Q: What is the target, and what is the starting binder? The target is a DUF465 domain-containing protein from Neiella, possibly one domain of a longer chain: MSDSNHALTHDFPEFYNRIRSLHIEDSDFRQQNERYHALDRQINALEARGVPIDDQTFVDMKMERANLKDALYQRLIER
The starting binder is a nanobody, numbered sequentially along the chain: QVQLQESGGGLVQAGGSLRLSCAGSGRTSALELTAWFRQAPGKEREFVSSILWEDGFAVYRDSVKGRFTIARDNAANAVYLQMNSLKPEDTAVYYCAAILTDSPYTYWGQGTQVTVSS

Predicted structure:
Amino acid sequence: MSDSNHALTHDFPEFYNRIRSLHIEDSDFRQQNERYHALDRQINALEARGVPIDDQTFVDMKMERANLKDALYQRLIER
Amino acid sequence: QVQLQESGGGLVQAGGSLRLSCAGSGRTSALELTAWFRQAPGKEREFVSSILWEDGFAVYRDSVKGRFTIARDNAANAVYLQMNSLKPEDTAVYYCAAILTDSPYTYWGQGTQVTVSS
Repeated sequence: MSDSNHALTHDFPEFYNRIRSLHIEDSDFRQQNERYHALDRQINALEARGVPIDDQTFVDMKMERANLKDALYQRLIER
Repeated sequence: QVQLQESGGGLVQAGGSLRLSCAGSGRTSALELTAWFRQAPGKEREFVSSILWEDGFAVYRDSVKGRFTIARDNAANAVYLQMNSLKPEDTAVYYCAAILTDSPYTYWGQGTQVTVSS
């Protein structure tokens, strides 16, 4: 409940402490992580109920999620 | 169980604005996500925007980014869609849909017509 970046820590549990540090200290990382989490929650919620979303919109959402995940990962492996 | 009622649709000239409302009743404390969809004649229903009730984060389809704003009102159990700079291609029946944390179902309103004349 106090950890707003569950999606990213689930994906990269080995970076748990670094994710928390960056989320607190870096506003750009925090914004991307919050968007990644929110987008992941929305995609999962919509997919689980079979909501009739047109294919192109859903593909676009999933591509944005993947791009965010990749950008966030690059920040995690930096020094 | 949640019941949804859309309102605010109508006829407007291109470039104009409308504000849609989606009022929720019933088990509104379980609301997780509310979204707007639209369907034009002869087309598939398409996603417009969604908002998470927990933190207010919003998602928009690209064609409405910068023109539409979704917002939630926890006290009124309502979600709003402010539609600015309307275009004829925005003409559609707009539906709100809700997802509850503890239900496998999607709950739909009956829709409100938006017509944008050139």

A: Every structure and every binding outcome here is computed by a structure prediction model, not measured, so real binding remains unknown.

Q: Where does the nanobody sit on the target?

A: Mostly along a target helix from E34 to R49, then over the loop V51 to D54 and onto a second helix at T57 to M61. In the starting model, binder E32 and E54 form salt bridges with target R41, and E32 also reaches R49. Binder L33, L52 and F57 cover the stretch around A38 and Q42, I99 packs against A45, L46 and R49, and framework residues F37, F47 and W108 cover the loop. This design is the first reference.

Q: Take the mutant L52Y/I99F. L52 is in CDR2 against target A38, R41 and Q42; I99 is in CDR3. What do these mutations do?

A: Together they are predicted to be strongly damaging, and the reference stays. Both put an aromatic ring where an aliphatic side chain was. The model finds no reliable binding arrangement for the mutant, so its contacts cannot explain the drop or assign it to either mutation.

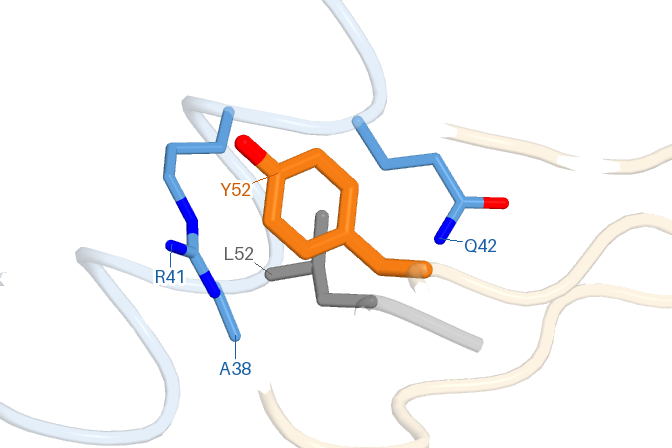
Close-up of L52Y near target A38, R41 and Q42, with the old side chain gray, the new one orange and the target's residues blue. Throughout, dashed lines are the polar contacts of just the one model drawn; some don't hold up in repeat predictions, and the text doesn't count them.

Q: What about L52Y/D55L? D55 is a CDR2 residue with no steady target contact.

A: The predicted effect is positive, and this mutant becomes the reference. Y52 keeps the contacts of L52 and adds packing and a hydrogen bond to target H37, while L55 now packs on target E34. Removing an acid near acidic E34 may help, though the pair was tested together. The gain comes despite the loss of the E54 salt bridge with target R41.

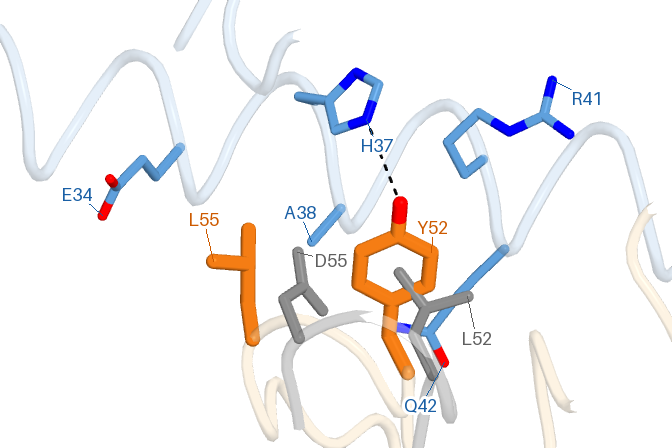
Close-up of L52Y and D55L with target E34, H37, A38, R41 and Q42.

Q: And S50G/F57Y? Both positions are in CDR2: S50 hydrogen-bonds to target Q42, while F57 packs on R35, A38 and L39 and makes a backbone hydrogen bond to Q42.

A: This mutant scores far below the reference, which is kept. Glycine has no side chain to offer Q42, and tyrosine adds a polar hydroxyl to a ring that sits partly against nonpolar residues. Either could plausibly hurt, but the predicted pose is too uncertain to say which does.

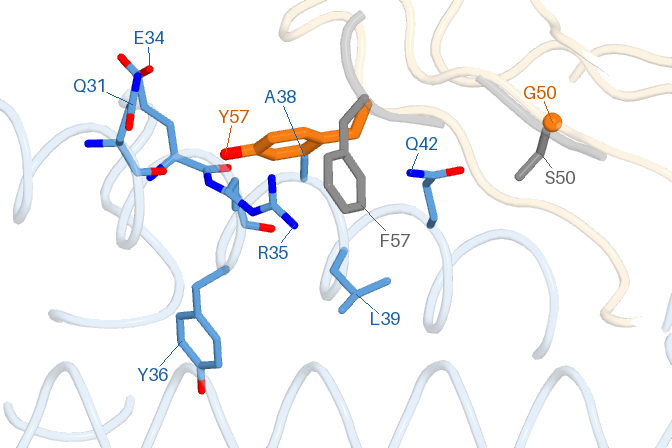
Close-up of S50G and F57Y laid onto the reference pose, with target Q31, E34, R35, Y36, A38, L39 and Q42.

Q: Now Y52K/F57L, which changes two aromatic CDR2 residues at once. What follows?

A: A large loss is predicted, so the reference is unchanged. K52 would bring a positive charge close to target R41, a likely source of repulsion, while L57 gives up an aromatic ring. The model does not settle on a trustworthy complex, and the two effects cannot be separated.

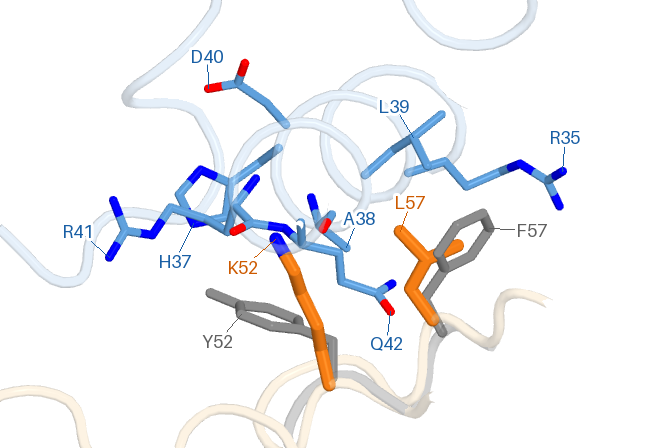
Close-up of Y52K and F57L laid onto the reference pose, with target R35, H37, A38, L39, D40, R41 and Q42.

Q: How does Y52L/I99V fare? It restores leucine at 52 and shortens the CDR3 side chain at 99.

A: It is predicted to be damaging, and the reference stands. L52 loses target H37 altogether, and V99 keeps R49 but loses A45. E54 regains its salt bridge with target R41, yet this does not make up the difference. Less nonpolar and aromatic surface at the two positions is a reasonable explanation for the pair.

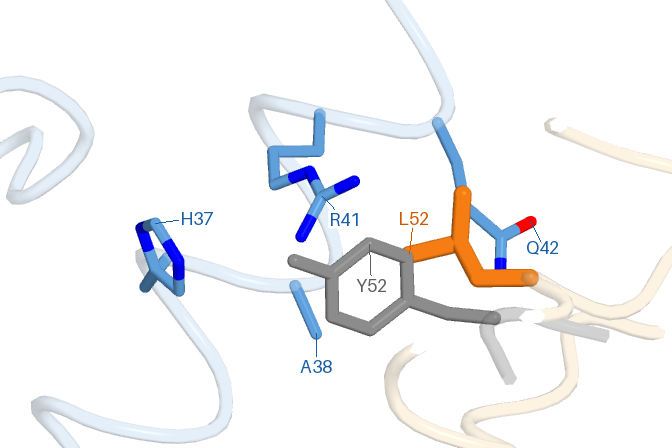
Close-up of Y52L with target H37, A38, R41 and Q42.

Q: Consider Y52L/T106E. T106, in CDR3, makes only slight contact with target R49 and V51.

A: The mutant scores far below the reference and is not carried forward. An acid near R49 might look attractive on charge alone, but the prediction does not bear that out in this pairing. With no dependable pose, the contacts leave the result unexplained.

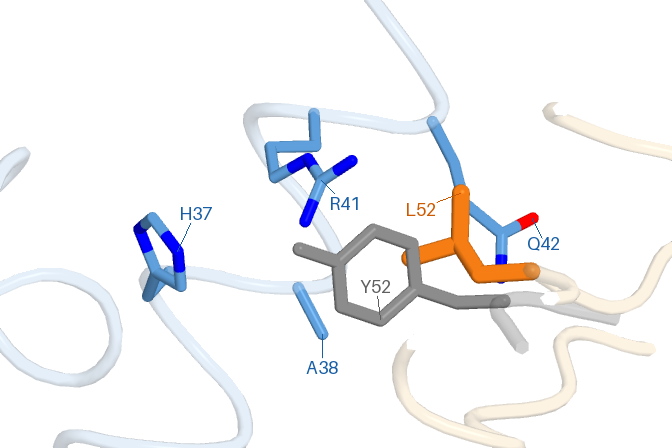
Close-up of Y52L with target H37, A38, R41 and Q42, from the mutant that also carries T106E.

Q: What of E32Q/Y52W? E32, in CDR1, holds a salt bridge with target R41.

A: The predicted effect is strongly negative, and the reference remains. Glutamine is close in size to glutamate but uncharged, so it cannot keep that salt bridge, which may account for part of the loss. Tryptophan is also larger than tyrosine, and the uncertain model does not divide the blame.

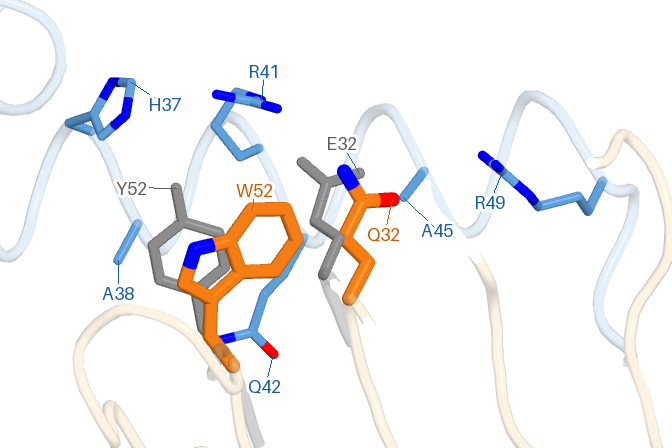
Close-up of E32Q and Y52W with target H37, A38, R41, Q42, A45 and R49.

Q: And E54D/S103L? E54 lies lightly against target S2 and H37, and S103, in CDR3, gives a backbone hydrogen bond to R49.

A: This is predicted to be highly damaging; the reference does not change. Aspartate keeps the charge on a shorter side chain, and leucine puts a larger, nonpolar group at 103. The added bulk may disturb the loop, but no confident structure shows it.

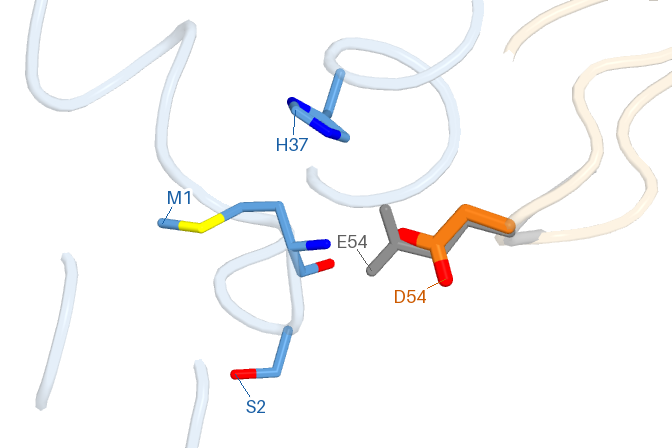
Close-up of E54D with target M1, S2 and H37.

Q: Next, I99F/T106V, two CDR3 mutations. I99 packs on target A45 and R49. What is the outcome?

A: The pair is predicted to be advantageous and becomes the reference. F99 covers A45, L46, R49 and V51, and V106 now packs on R49. More nonpolar surface over this patch plausibly helps, although neither mutation is isolated. I99F also appears in the losing L52Y/I99F mutant, which had neither L55 nor V106, so its value may depend on its surroundings.

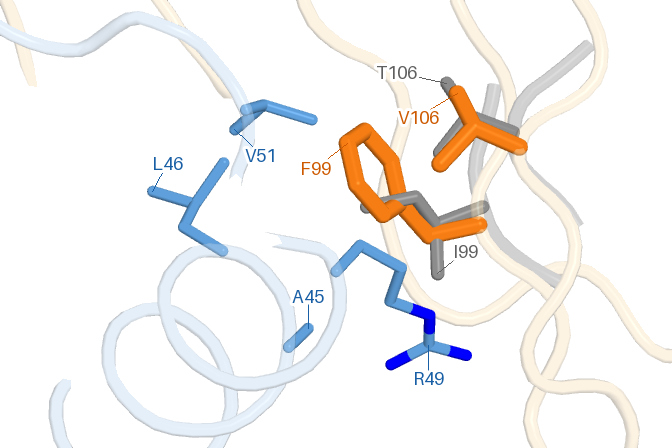
Close-up of I99F and T106V with target A45, L46, R49 and V51.

Q: How about L55F/V59L? In CDR2, L55 packs on target S4 and E34, and V59 on M61.

A: The mutant is tolerated, scoring about level with the reference, which is retained. F55 keeps E34 but loses S4, while L59 holds M61 and adds L39 and Q42. Those extra contacts bring no predicted gain, perhaps because binder L33 loses its contact with target L46.

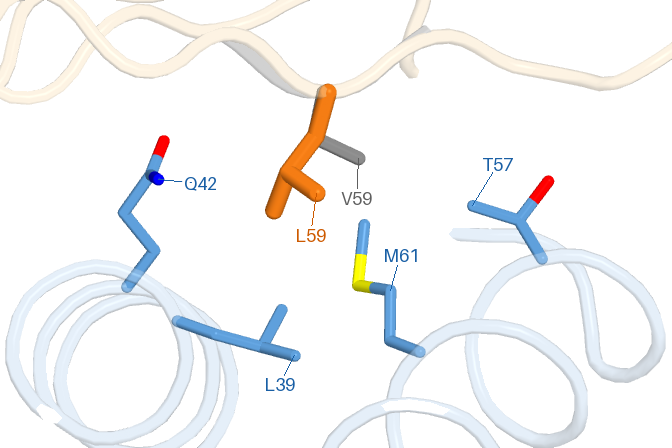
Close-up of V59L with target L39, Q42, T57 and M61.

Q: What does Y52L/F99I do? It returns both positions to their starting residues within the current reference.

A: It scores far below the reference, which is kept. L52 loses target H37 and R41, and I99 loses V51. E54 again recovers a salt bridge with R41, and E32 shifts its own from R41 to R49, but neither rescues the score. Losing two aromatic rings together is the likely cause.

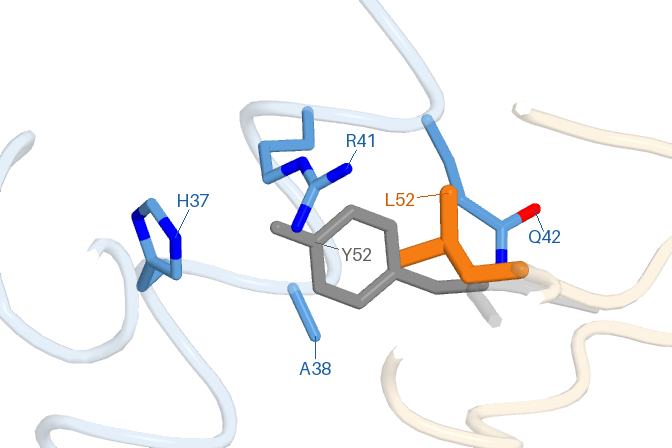
Close-up of Y52L with target H37, A38, R41 and Q42, from the mutant that also carries F99I.

Q: Now L33M/F57D. L33, in CDR1, packs on target Q42 and L46; F57 packs on E34, R35 and A38.

A: The predicted effect is strongly negative, so the reference holds. D57 keeps the backbone hydrogen bond to Q42 and even gains a salt bridge with R41, but loses its packing on E34 and R35. A small charged group is probably a poor substitute for the ring here. M33 trades L46 for A45, and its share is unknown.

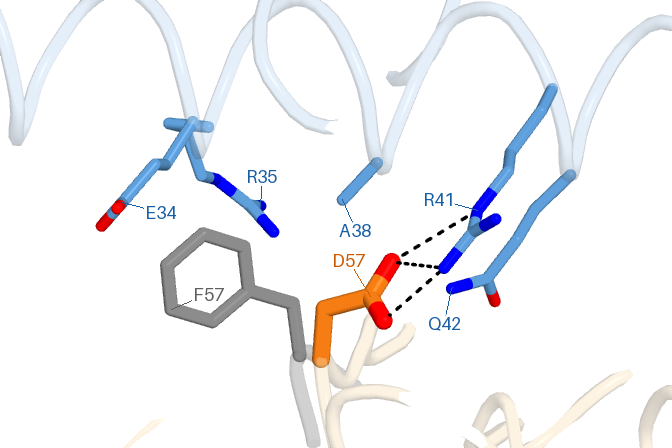
Close-up of F57D with target E34, R35, A38, R41 and Q42.

Q: And L33R/F99M?

A: It is predicted to be severely damaging, and the reference is unchanged. R33 would place a positive charge on a face that already contains target R41 and R49, so repulsion is plausible. M99 also removes an aromatic ring. The model offers no firm pose to weigh one against the other.

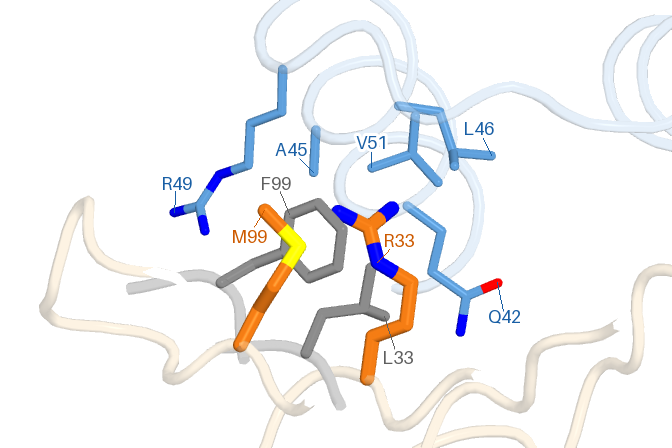
Close-up of L33R and F99M with target Q42, A45, L46, R49 and V51.

Q: What happens with Y52V/L55I, where both CDR2 replacements are branched aliphatics?

A: The mutant scores below the reference and is set aside. V52 retains A38 and Q42 but loses H37 and R41; I55 keeps E34, swapping S4 for A38. The E54 salt bridge with R41 returns, once more without a net benefit. The smaller, nonpolar side chain at 52 may be the weak point, but the pair is not separated.

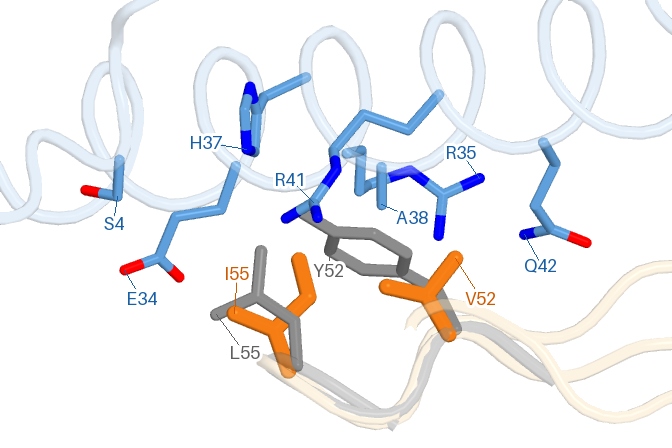
Close-up of Y52V and L55I with target S4, E34, R35, H37, A38, R41 and Q42.

Q: And L33I/L100T? L100, in CDR3, makes a backbone hydrogen bond to target R49.

A: This pair is predicted to be advantageous and becomes the reference. I33 still packs on Q42 but no longer on L46, and T100 keeps the same backbone hydrogen bond. The listed contacts do not explain the improvement; they show only that 100 can change its side chain without losing its bond.

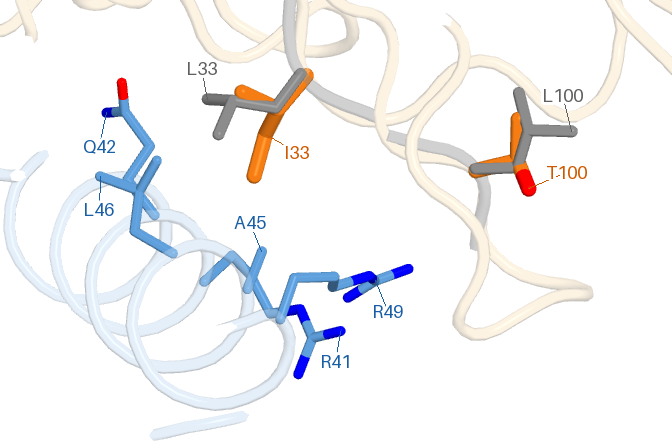
Close-up of L33I and L100T with target R41, Q42, A45, L46 and R49.

Q: Consider Y52F/S103G.

A: A large drop is predicted, and the reference stays. Phenylalanine preserves the ring at 52 but lacks the hydroxyl, so it cannot replace tyrosine's hydrogen bond to target H37. Glycine may also loosen the CDR3 loop. Without a credible pose, neither mutation can be singled out.

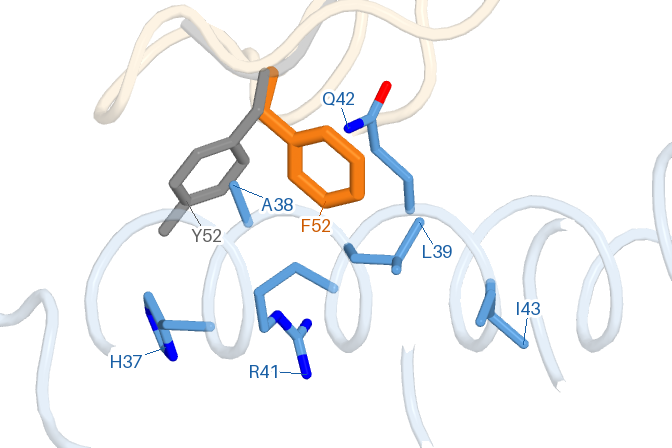
Close-up of Y52F laid onto the reference pose, with target H37, A38, L39, R41, Q42 and I43.

Q: Finally, I33R/F99Y?

A: It is predicted to be strongly damaging, and the reference is kept. As with L33R, a positive charge at 33 would face a target surface containing R41 and R49. Y99 keeps a ring but adds a polar hydroxyl against a partly nonpolar patch. The pose is again unreliable, so the contributions stay entangled.

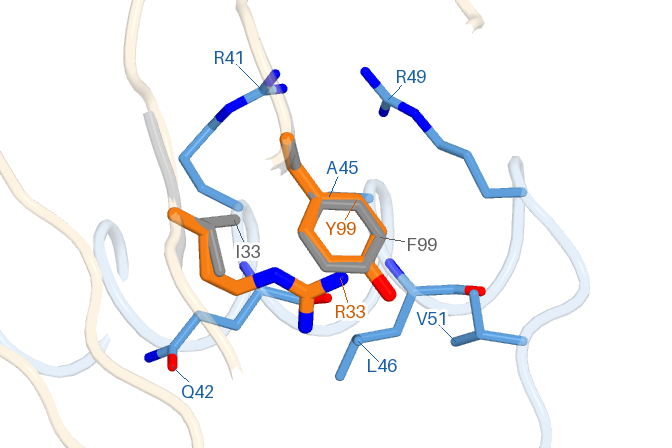
Close-up of I33R and F99Y laid onto the reference pose, with target R41, Q42, A45, L46, R49 and V51.

Q: Which design is the overall best?

A: The last reference, carrying L33I, L52Y, D55L, I99F, L100T and T106V. It scores far above the starting design, with a confident predicted interface: QVQLQESGGGLVQAGGSLRLSCAGSGRTSALEITAWFRQAPGKEREFVSSIYWELGFAVYRDSVKGRFTIARDNAANAVYLQMNSLKPEDTAVYYCAAFTTDSPYVYWGQGTQVTVSS

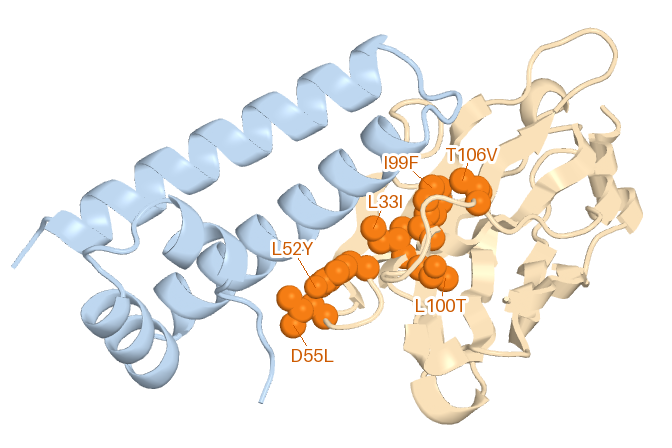
The whole final complex, with the target in pale blue, the binder in pale orange and the side chains that differ from the start as orange spheres.

Q: What does this target want from a binder?

A: The predictions favor tyrosine at 52, where its ring and hydroxyl meet A38, Q42 and H37; leucine, lysine, tryptophan, valine and phenylalanine all appear there only in mutants that lose to a tyrosine reference. They favor phenylalanine at 57, since tyrosine, leucine and aspartate all occur in losing mutants, and phenylalanine at 99 alongside V106, over A45, L46, R49 and V51. Position 33 suits leucine or isoleucine, and arginine fails in both mutants that carry it. Position 55 suits a nonpolar side chain such as leucine, with phenylalanine tolerated, and 59 accepts valine or leucine.

Keeping E32 opposite R41, S50 beside Q42, and S103 near R49 is the safer choice. The E54 bridge to R41 seems dispensable, as mutants that regain it still lose. What to avoid is positive charge at 33 or 52, near the target's arginines, and trading aromatic packing at 57 for a new salt bridge. Because mutations were always tested in pairs, these are leanings for each position, not proven single effects.